# Substitutions in a helical minibinder against ribonuclease VapC

The binder covers a surface of bacterial ribonuclease VapC where two helices each run through a short loop into a strand. One side of this patch is rich in charged side chains, and the other is largely nonpolar. The binder has 63 residues and meets the patch with two helices.

Target sequence: MSKNLILDTCALVWLVADDERLSMTARKEIEAAELVFVSPISAWEVSLKAARGGLELPLPPLEWFNRALVAHHLVLANLSVEIMVAANQLPWHHRDPADRFIIATAKQEGLAIVTADARFAAYEVDSIK

Starting binder sequence: MSQLEQAIIITIIDIPELKKELDKAIKNAKNGEDNKMKIYRLRLKIRRAKKYLEHLIKKLKAQ

Predicted structure:
């Protein structure tokens, strides 16, 4: 059975940039997935990094994000009040608010997370490195 | 035109383009190229693009 996936922010950036840091295993799982989701929180995170000079984008961040969704056939996940509350109830193995929202989304929606971050494994969610 | 409508139109165009790539890979395999993995990946990519389009159309109808 094919799985539904959600990308963490780094995986999104690497996918769009065709960056080799996104593993071949992850690329194959994305190709085989039924739907691949991205959280709106990743747009916030990308725009913050671009504003601080930590990420170079070839387009303004909003345009970059919207084009990435269409080019890679990525579904925008909901970021509900329930998910935002649930993120703060997660054990504190990982402190980054953006990643906690993605983990909470994955747990609520039954998604596997594409991430290179080993800390995601602590949250009883399937992860793909 | 809304961003949802634009995404639908682009995806409607994307799928035939992927099918052309698939047809070319199949033709090249018949001419002796080892394209089995490329063909497999193109079929998966087309399948996911169709599921994505289906999702967008459902979202448009729900408006």
């Amino acid at each position: 059975m094919s799985k539904n996936l959600i990308l963490d922010t780094c995986a999104l950036v690497w996918l769009v940039a065709d960056d080799e840091r996104l593993s071949m295993t992850a690329r194959k799982e994305i190709e085989a997935a039924e739907l691949v989701f991205v959280s709106p929180i990743s747009a916030w995170e990308v725009s913050l990094k671009a504003a601080r000079g930590g990420l170079e984008l070839p387009l303004p961040p909003l345009e970059w994000f919207n084009r990435a969704l269409v080019a890679h056939h990525l579904v925008l996940a909901n970021l509900s009040v329930e998910i935002m509350v649930a993120a703060n109830q997660l054990p504190w193995h990982h402190r980054d608010p953006a990643d906690r929202f993605i983990i909470a989304t994955a747990k609520q929606e039954g998604l596997a997370i594409v991430t290179a971050d080993a800390r995601f494994a602590a949250y009883e969610v399937d992860s793909i490195k | 035109m809304s961003q949802l409508e634009q995404a639908i139109i682009i995806t409607i165009i994307d799928i035939p383009e992927l099918k052309k790539e698939l047809d070319k890979a199949i033709k090249n395999a018949k001419n002796g190229e080892d394209n089995k993995m490329k063909i497999y990946r193109l079929r998966l990519k087309i399948r996911r693009a169709k599921k994505y389009l289906e999702h967008l159309i459902k979202k448009l109808k729900a408006q």

At the start, the binder's second helix supplies most of the interface, running from Arg41, paired with target Glu31, to His55, against target Val75. Its first helix adds Ile10 against target Val70 and Asp14 against target His73. All structures here are computed, and every binding outcome is a prediction drawn from them, not a measurement.

## Trial 1: Lys45Met + Ala49Lys

Lys45Met + Ala49Lys ranks far worse than the starting design and is discarded. Beforehand, binder Lys45 only grazes target Glu31, and binder Ala49 rests against target His73. The variant cannot be placed reliably on the target. A long, charged lysine may not fit where alanine does, but the effects of the two substitutions cannot be separated.

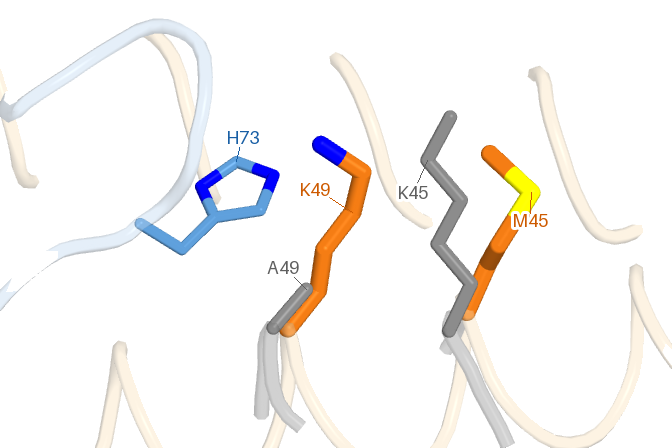
Lys45Met + Ala49Lys near target His73, with old side chains in gray, new ones in orange and the target in blue. Here and below, any dashes link polar atoms that lie close in one sampled model; the text follows the consensus of the predictions, so the two can differ.

## Trial 2: Met37Asp + His55Tyr

Met37Asp + His55Tyr is predicted to improve binding, and both substitutions are carried forward. Binder Met37 has no stable partner, whereas Asp37 forms a salt bridge with target Lys28. Farther along the second helix, Tyr55 keeps the histidine's contact with target Val75 and also reaches target Leu35. Elsewhere, binder Ala7 and Lys45 settle against target Val70 and Glu31, respectively. Charge pairing and a larger ring may together secure both ends of the interface.

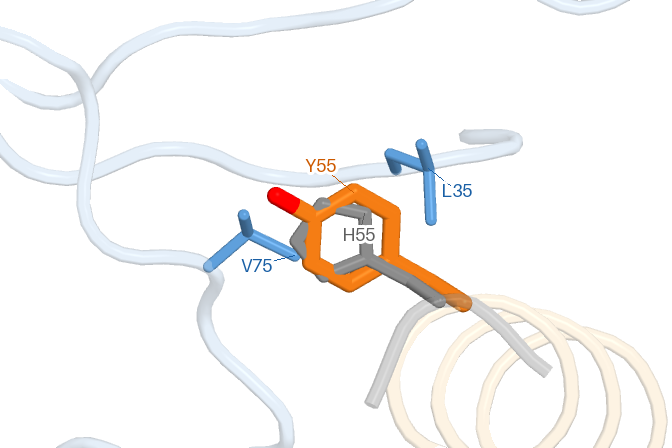
His55Tyr beside target Leu35 and Val75.

## Trial 3: Leu44Phe + Lys51Arg

With Leu44Phe + Lys51Arg, the design ranks better and becomes the best design so far. Binder Leu44 lies against target Glu31 and Ala32, while Phe44 touches only Ala32. Binder Arg51 retains the lysine's packing against target Glu34 and adds a salt bridge to it. A guanidinium group is well shaped to pair with a carboxylate, which could explain the gain, although neither substitution is tested alone.

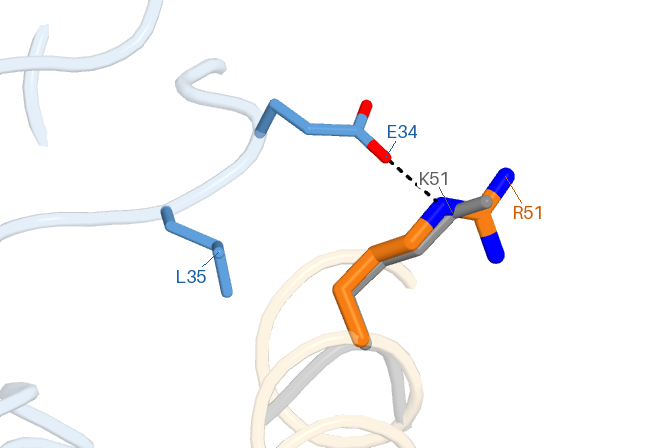
Lys51Arg with target Glu34 and Leu35.

## Trial 4: Asp14Leu + Tyr55Phe

The Asp14Leu + Tyr55Phe variant is expected to be a much weaker binder and is dropped. Binder Asp14 packs against and hydrogen-bonds to target His73, but leucine cannot make that bond and hardly meets the ring. Binder Phe55 contacts target Val75 as the tyrosine does. The binder's Ala7, Asp37 and Lys45 also lose their contacts, suggesting that the pair disturbs how both helices sit.

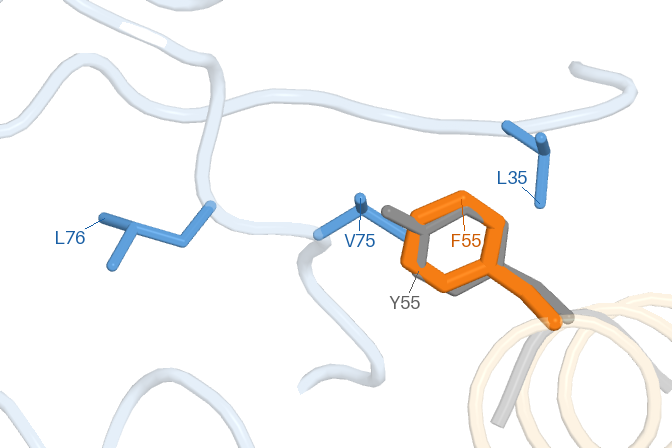
Tyr55Phe near target Leu35, Val75 and Leu76.

## Trial 5: Tyr52Phe

Tyr52Phe alone ranks far worse and is not kept. In the binder's second helix, either ring lies against target His73, Leu74 and Val75, so the contacts do not explain the drop. The tyrosine hydrogen-bonds to the backbone of target Leu69 in the starting design, hinting at a role for its hydroxyl, but that bond is not seen in the best design so far.

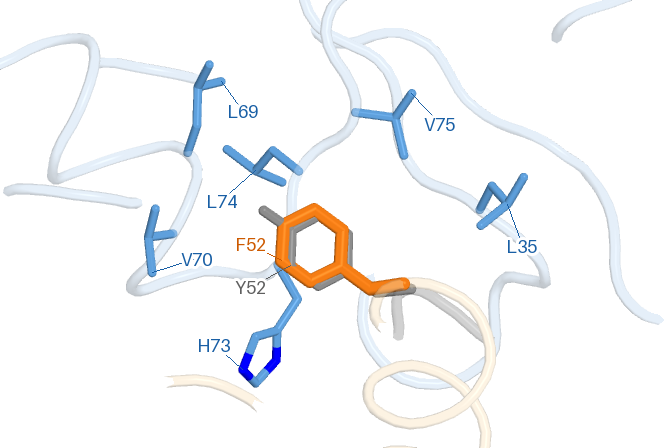
Tyr52Phe among target Leu69, His73, Leu74 and Val75.

## Trial 6: Asp37Thr + Arg47Ser

Asp37Thr + Arg47Ser is predicted to impair binding and is set aside. Binder Asp37 pairs with target Lys28, while binder Arg47 hydrogen-bonds to target Ser2 and the Ala32 backbone and forms a salt bridge with target Glu34. Neither short, neutral replacement holds a contact, and binder Ala7 and Asp14 lose packing. Binder Arg51 gains hydrogen bonds to the backbone of target Ala33 and Glu34, which may partly compensate.

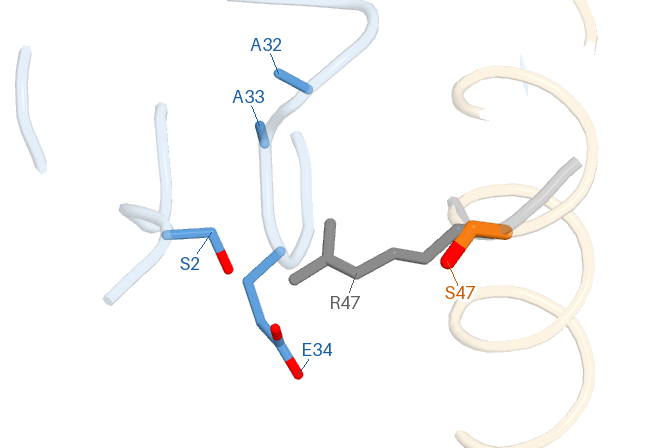
Arg47Ser with target Ser2, Ala32, Ala33 and Glu34.

## Trial 7: Tyr52Trp

Tyr52Trp ranks far worse, so tyrosine stays. Binder Tyr52 fits against target His73, Leu74 and Val75, whereas the tryptophan variant has no dependable modeled position on the target. The larger indole may be too bulky or differently shaped from what this site accepts. Taken with the phenylalanine result, this suggests that aromatic character alone is insufficient.

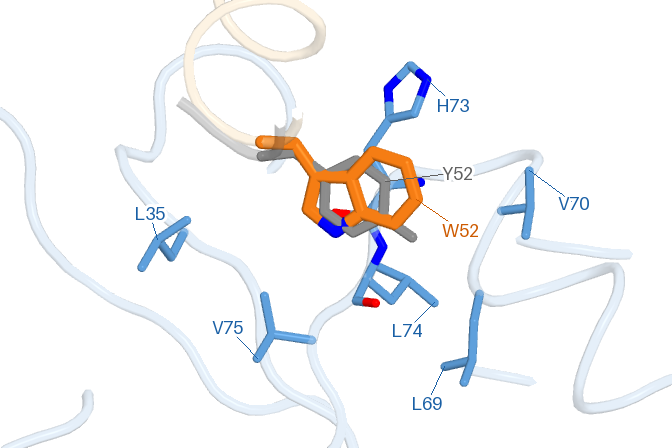
Tyr52Trp near target His73, Leu74 and Val75.

## Trial 8: Arg47Ile

Arg47Ile is predicted to impair binding severely and is rejected. Isoleucine replaces none of the arginine's polar contacts with target Ser2, Ala32 and Glu34. Binder Ala7 and Asp14 also lose packing, and binder Asp37 loses its salt bridge. This single substitution shows that position 47 matters to the prediction, probably because reaching those target groups takes a long side chain that donates hydrogen bonds.

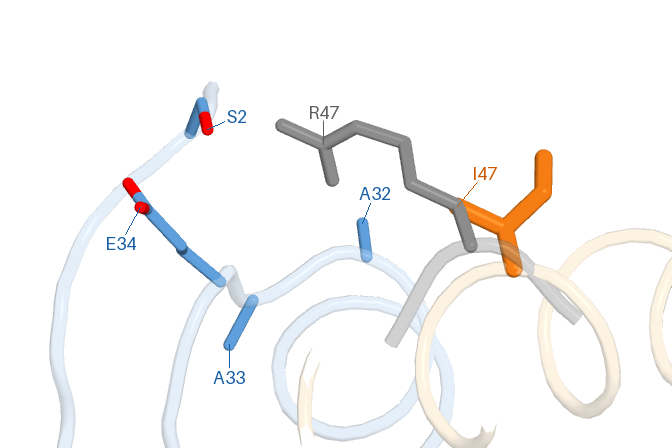
Arg47Ile with target Ser2, Ala32, Ala33 and Glu34.

## Trial 9: Phe44Leu + Tyr52Phe

Phe44Leu + Tyr52Phe ranks worse, and neither substitution is retained. Binder Leu44 touches target Glu31 again as well as Ala32, and Phe52 keeps the tyrosine's packing partners, while binder Asp14 loses its packing against target His73. The setback is smaller than with Tyr52Phe alone, so this trial gives no evidence that phenylalanine is preferable to leucine at position 44.

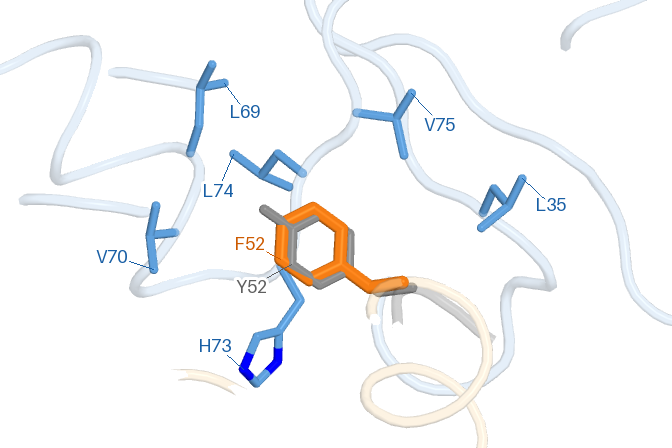
Tyr52Phe beside target His73, Leu74 and Val75.

## Trial 10: Ile12Lys

The Ile12Lys variant is expected to be a stronger binder and becomes the best design so far. Position 12, in the binder's first helix, makes no lasting target contact with either side chain, so the contacts offer no explanation. Lysine may suit the position better through its solubility, charge or greater tendency to form a helix.

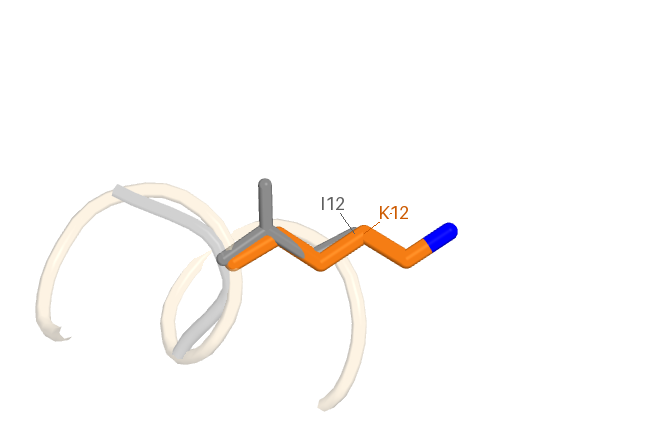
Ile12Lys, with no target residue close enough to be drawn.

## Trial 11: Glu17Arg + Tyr52Phe

Glu17Arg + Tyr52Phe is predicted to impair binding and is not adopted. Binder position 17 stays free of stable target contacts despite the charge reversal, and Phe52 still lies against target His73, Leu74 and Val75. The decline is consistent with the earlier cost of removing the tyrosine hydroxyl, though no change in contacts accounts for it.

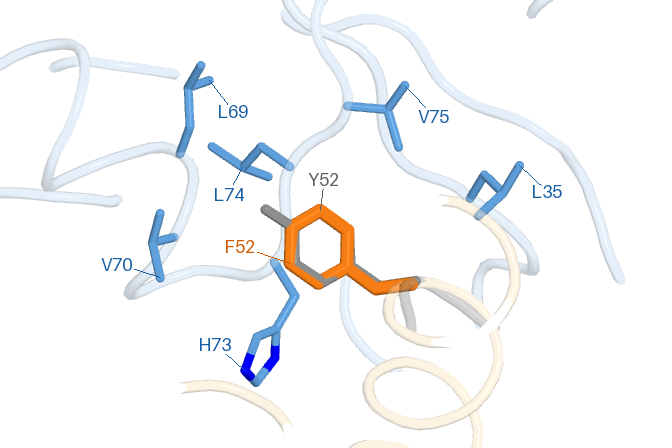
Tyr52Phe with target Val70, His73, Leu74 and Val75.

## Trial 12: Asn28Ser + Lys45Arg

Asn28Ser + Lys45Arg ranks about the same as the best design so far, which stays in place. Neither asparagine nor serine at binder position 28 engages the target. Binder Arg45 lies against target Glu31 just as lysine does, and exchanging one long, positive side chain for another adds no salt bridge here.

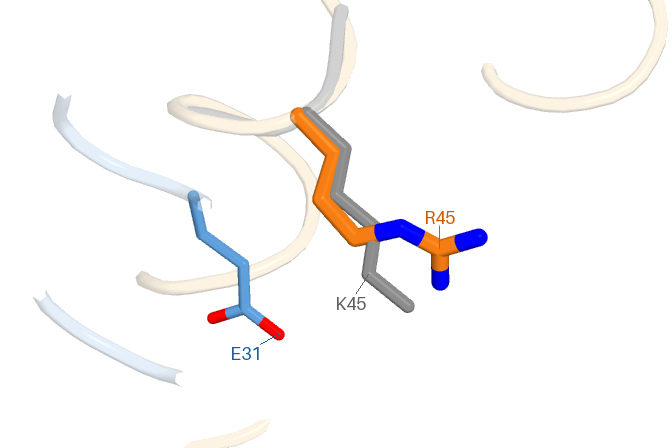
Lys45Arg beside target Glu31.

## Trial 13: Ile10Thr + Arg48Ile

Ile10Thr + Arg48Ile ranks far worse and is discarded. Beforehand, binder Ile10 touches target Val70, while binder Arg48 hydrogen-bonds to the target backbone at Ile30, His72 and His73 and packs against target Ala33, Glu34 and Val36. The variant yields no trustworthy bound arrangement. Isoleucine cannot reproduce the arginine's bonds across the patch, a plausible cause, but the smaller, more polar Thr10 may contribute too.

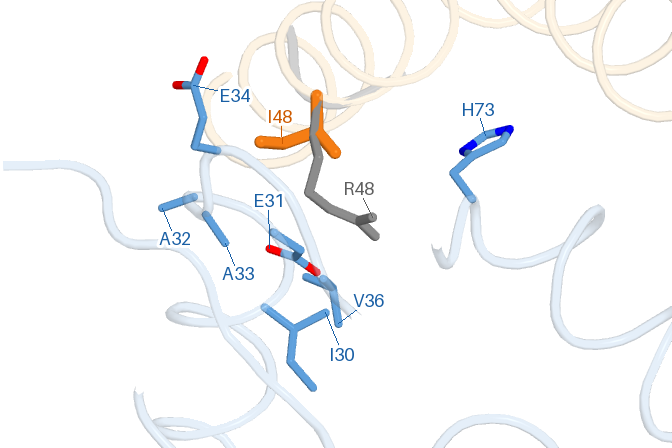
Arg48Ile, with the variant laid onto the earlier design's pose, near target Ile30, Ala33, Glu34, Val36 and His73.

## Trial 14: Tyr52Phe + Lys58Asn

A weaker binder is expected from Tyr52Phe + Lys58Asn, and the pair is dropped. Binder Phe52 touches target Val70 in addition to His73, Leu74 and Val75, while binder position 58 has no regular partner before or after. The added nonpolar contact apparently does not make up for the missing hydroxyl.

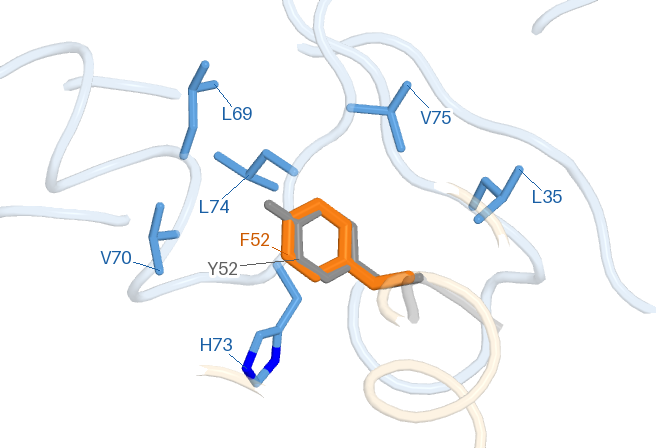
Tyr52Phe among target Val70, His73, Leu74 and Val75.

## Trial 15: Ala29Gly + Lys45Arg

Ala29Gly + Lys45Arg leaves predicted binding essentially unchanged and is not carried forward. Binder position 29 forms no stable target contact in either form, and Arg45 again preserves the packing against target Glu31. Glycine often destabilizes a helix, but no net penalty appears in this pairing.

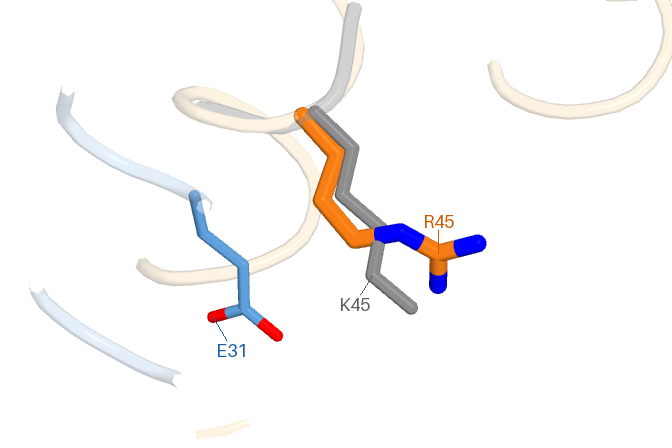
Lys45Arg with target Glu31.

## Trial 16: Leu18Phe + Tyr52Phe

Leu18Phe + Tyr52Phe ranks far worse and is rejected. Unlike the leucine it replaces, binder Phe18 reaches target His73, and Phe52 keeps the contacts with target His73, Leu74 and Val75. Because Tyr52Phe alone is also very costly in an earlier design, the loss cannot be assigned to Phe18, but its new contact does not rescue the variant.

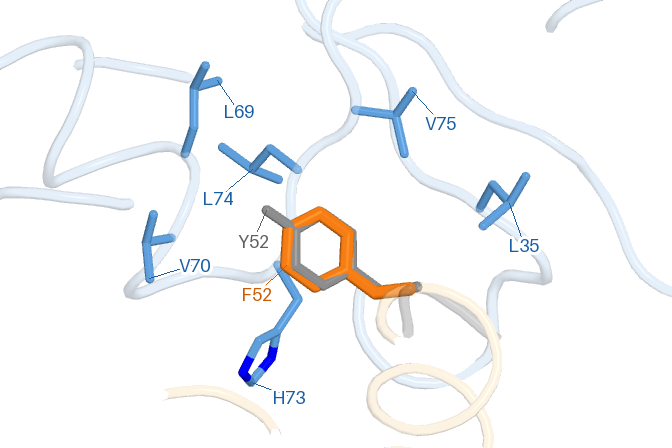
Tyr52Phe near target Leu35, His73, Leu74 and Val75.

## The final design

The best design overall comes from trial 10 and carries Ile12Lys + Met37Asp + Leu44Phe + Lys51Arg + His55Tyr. It ranks far better than the starting design, and its interface is modeled with confidence.

Final binder sequence: MSQLEQAIIITKIDIPELKKELDKAIKNAKNGEDNKDKIYRLRFKIRRAKRYLEYLIKKLKAQ

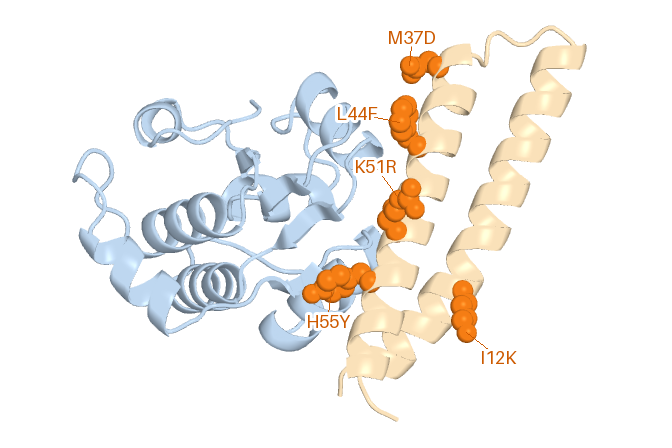
The whole final complex, with the target in pale blue, the binder in pale orange and side chains that differ from the start as orange spheres.

## What this target wants from a binder

On the charged side of the patch, the predictions favor complementary charges: binder Asp37 opposite target Lys28, Arg41 opposite target Glu31 and Arg51 opposite target Glu34. They also favor arginines that reach the target backbone, with binder Arg47 bonding to target Ala32 and binder Arg48 spanning both sides of the patch. Of these, only Arg47 is tested alone, and Arg41 is never varied.

On the less polar side, the predictions favor tyrosine specifically at binder position 52, against target His73, Leu74 and Val75. With less direct evidence, they favor binder Tyr55 on target Val75, nonpolar Ala7 and Ile10 on target Val70, and a small Ala49 and hydrogen-bonding Asp14 beside target His73. Binder position 45 appears to accept lysine or arginine, and lysine is preferred to isoleucine at position 12, outside the contact surface.

The clearest choices to avoid in the binder are phenylalanine or tryptophan at 52 and isoleucine at 47. Paired substitutions also argue against replacing Asp14 or Arg48 with nonpolar residues, or Ala49 with lysine. Across these trials, keeping or adding nonpolar packing does not preserve predicted binding when key polar groups are removed.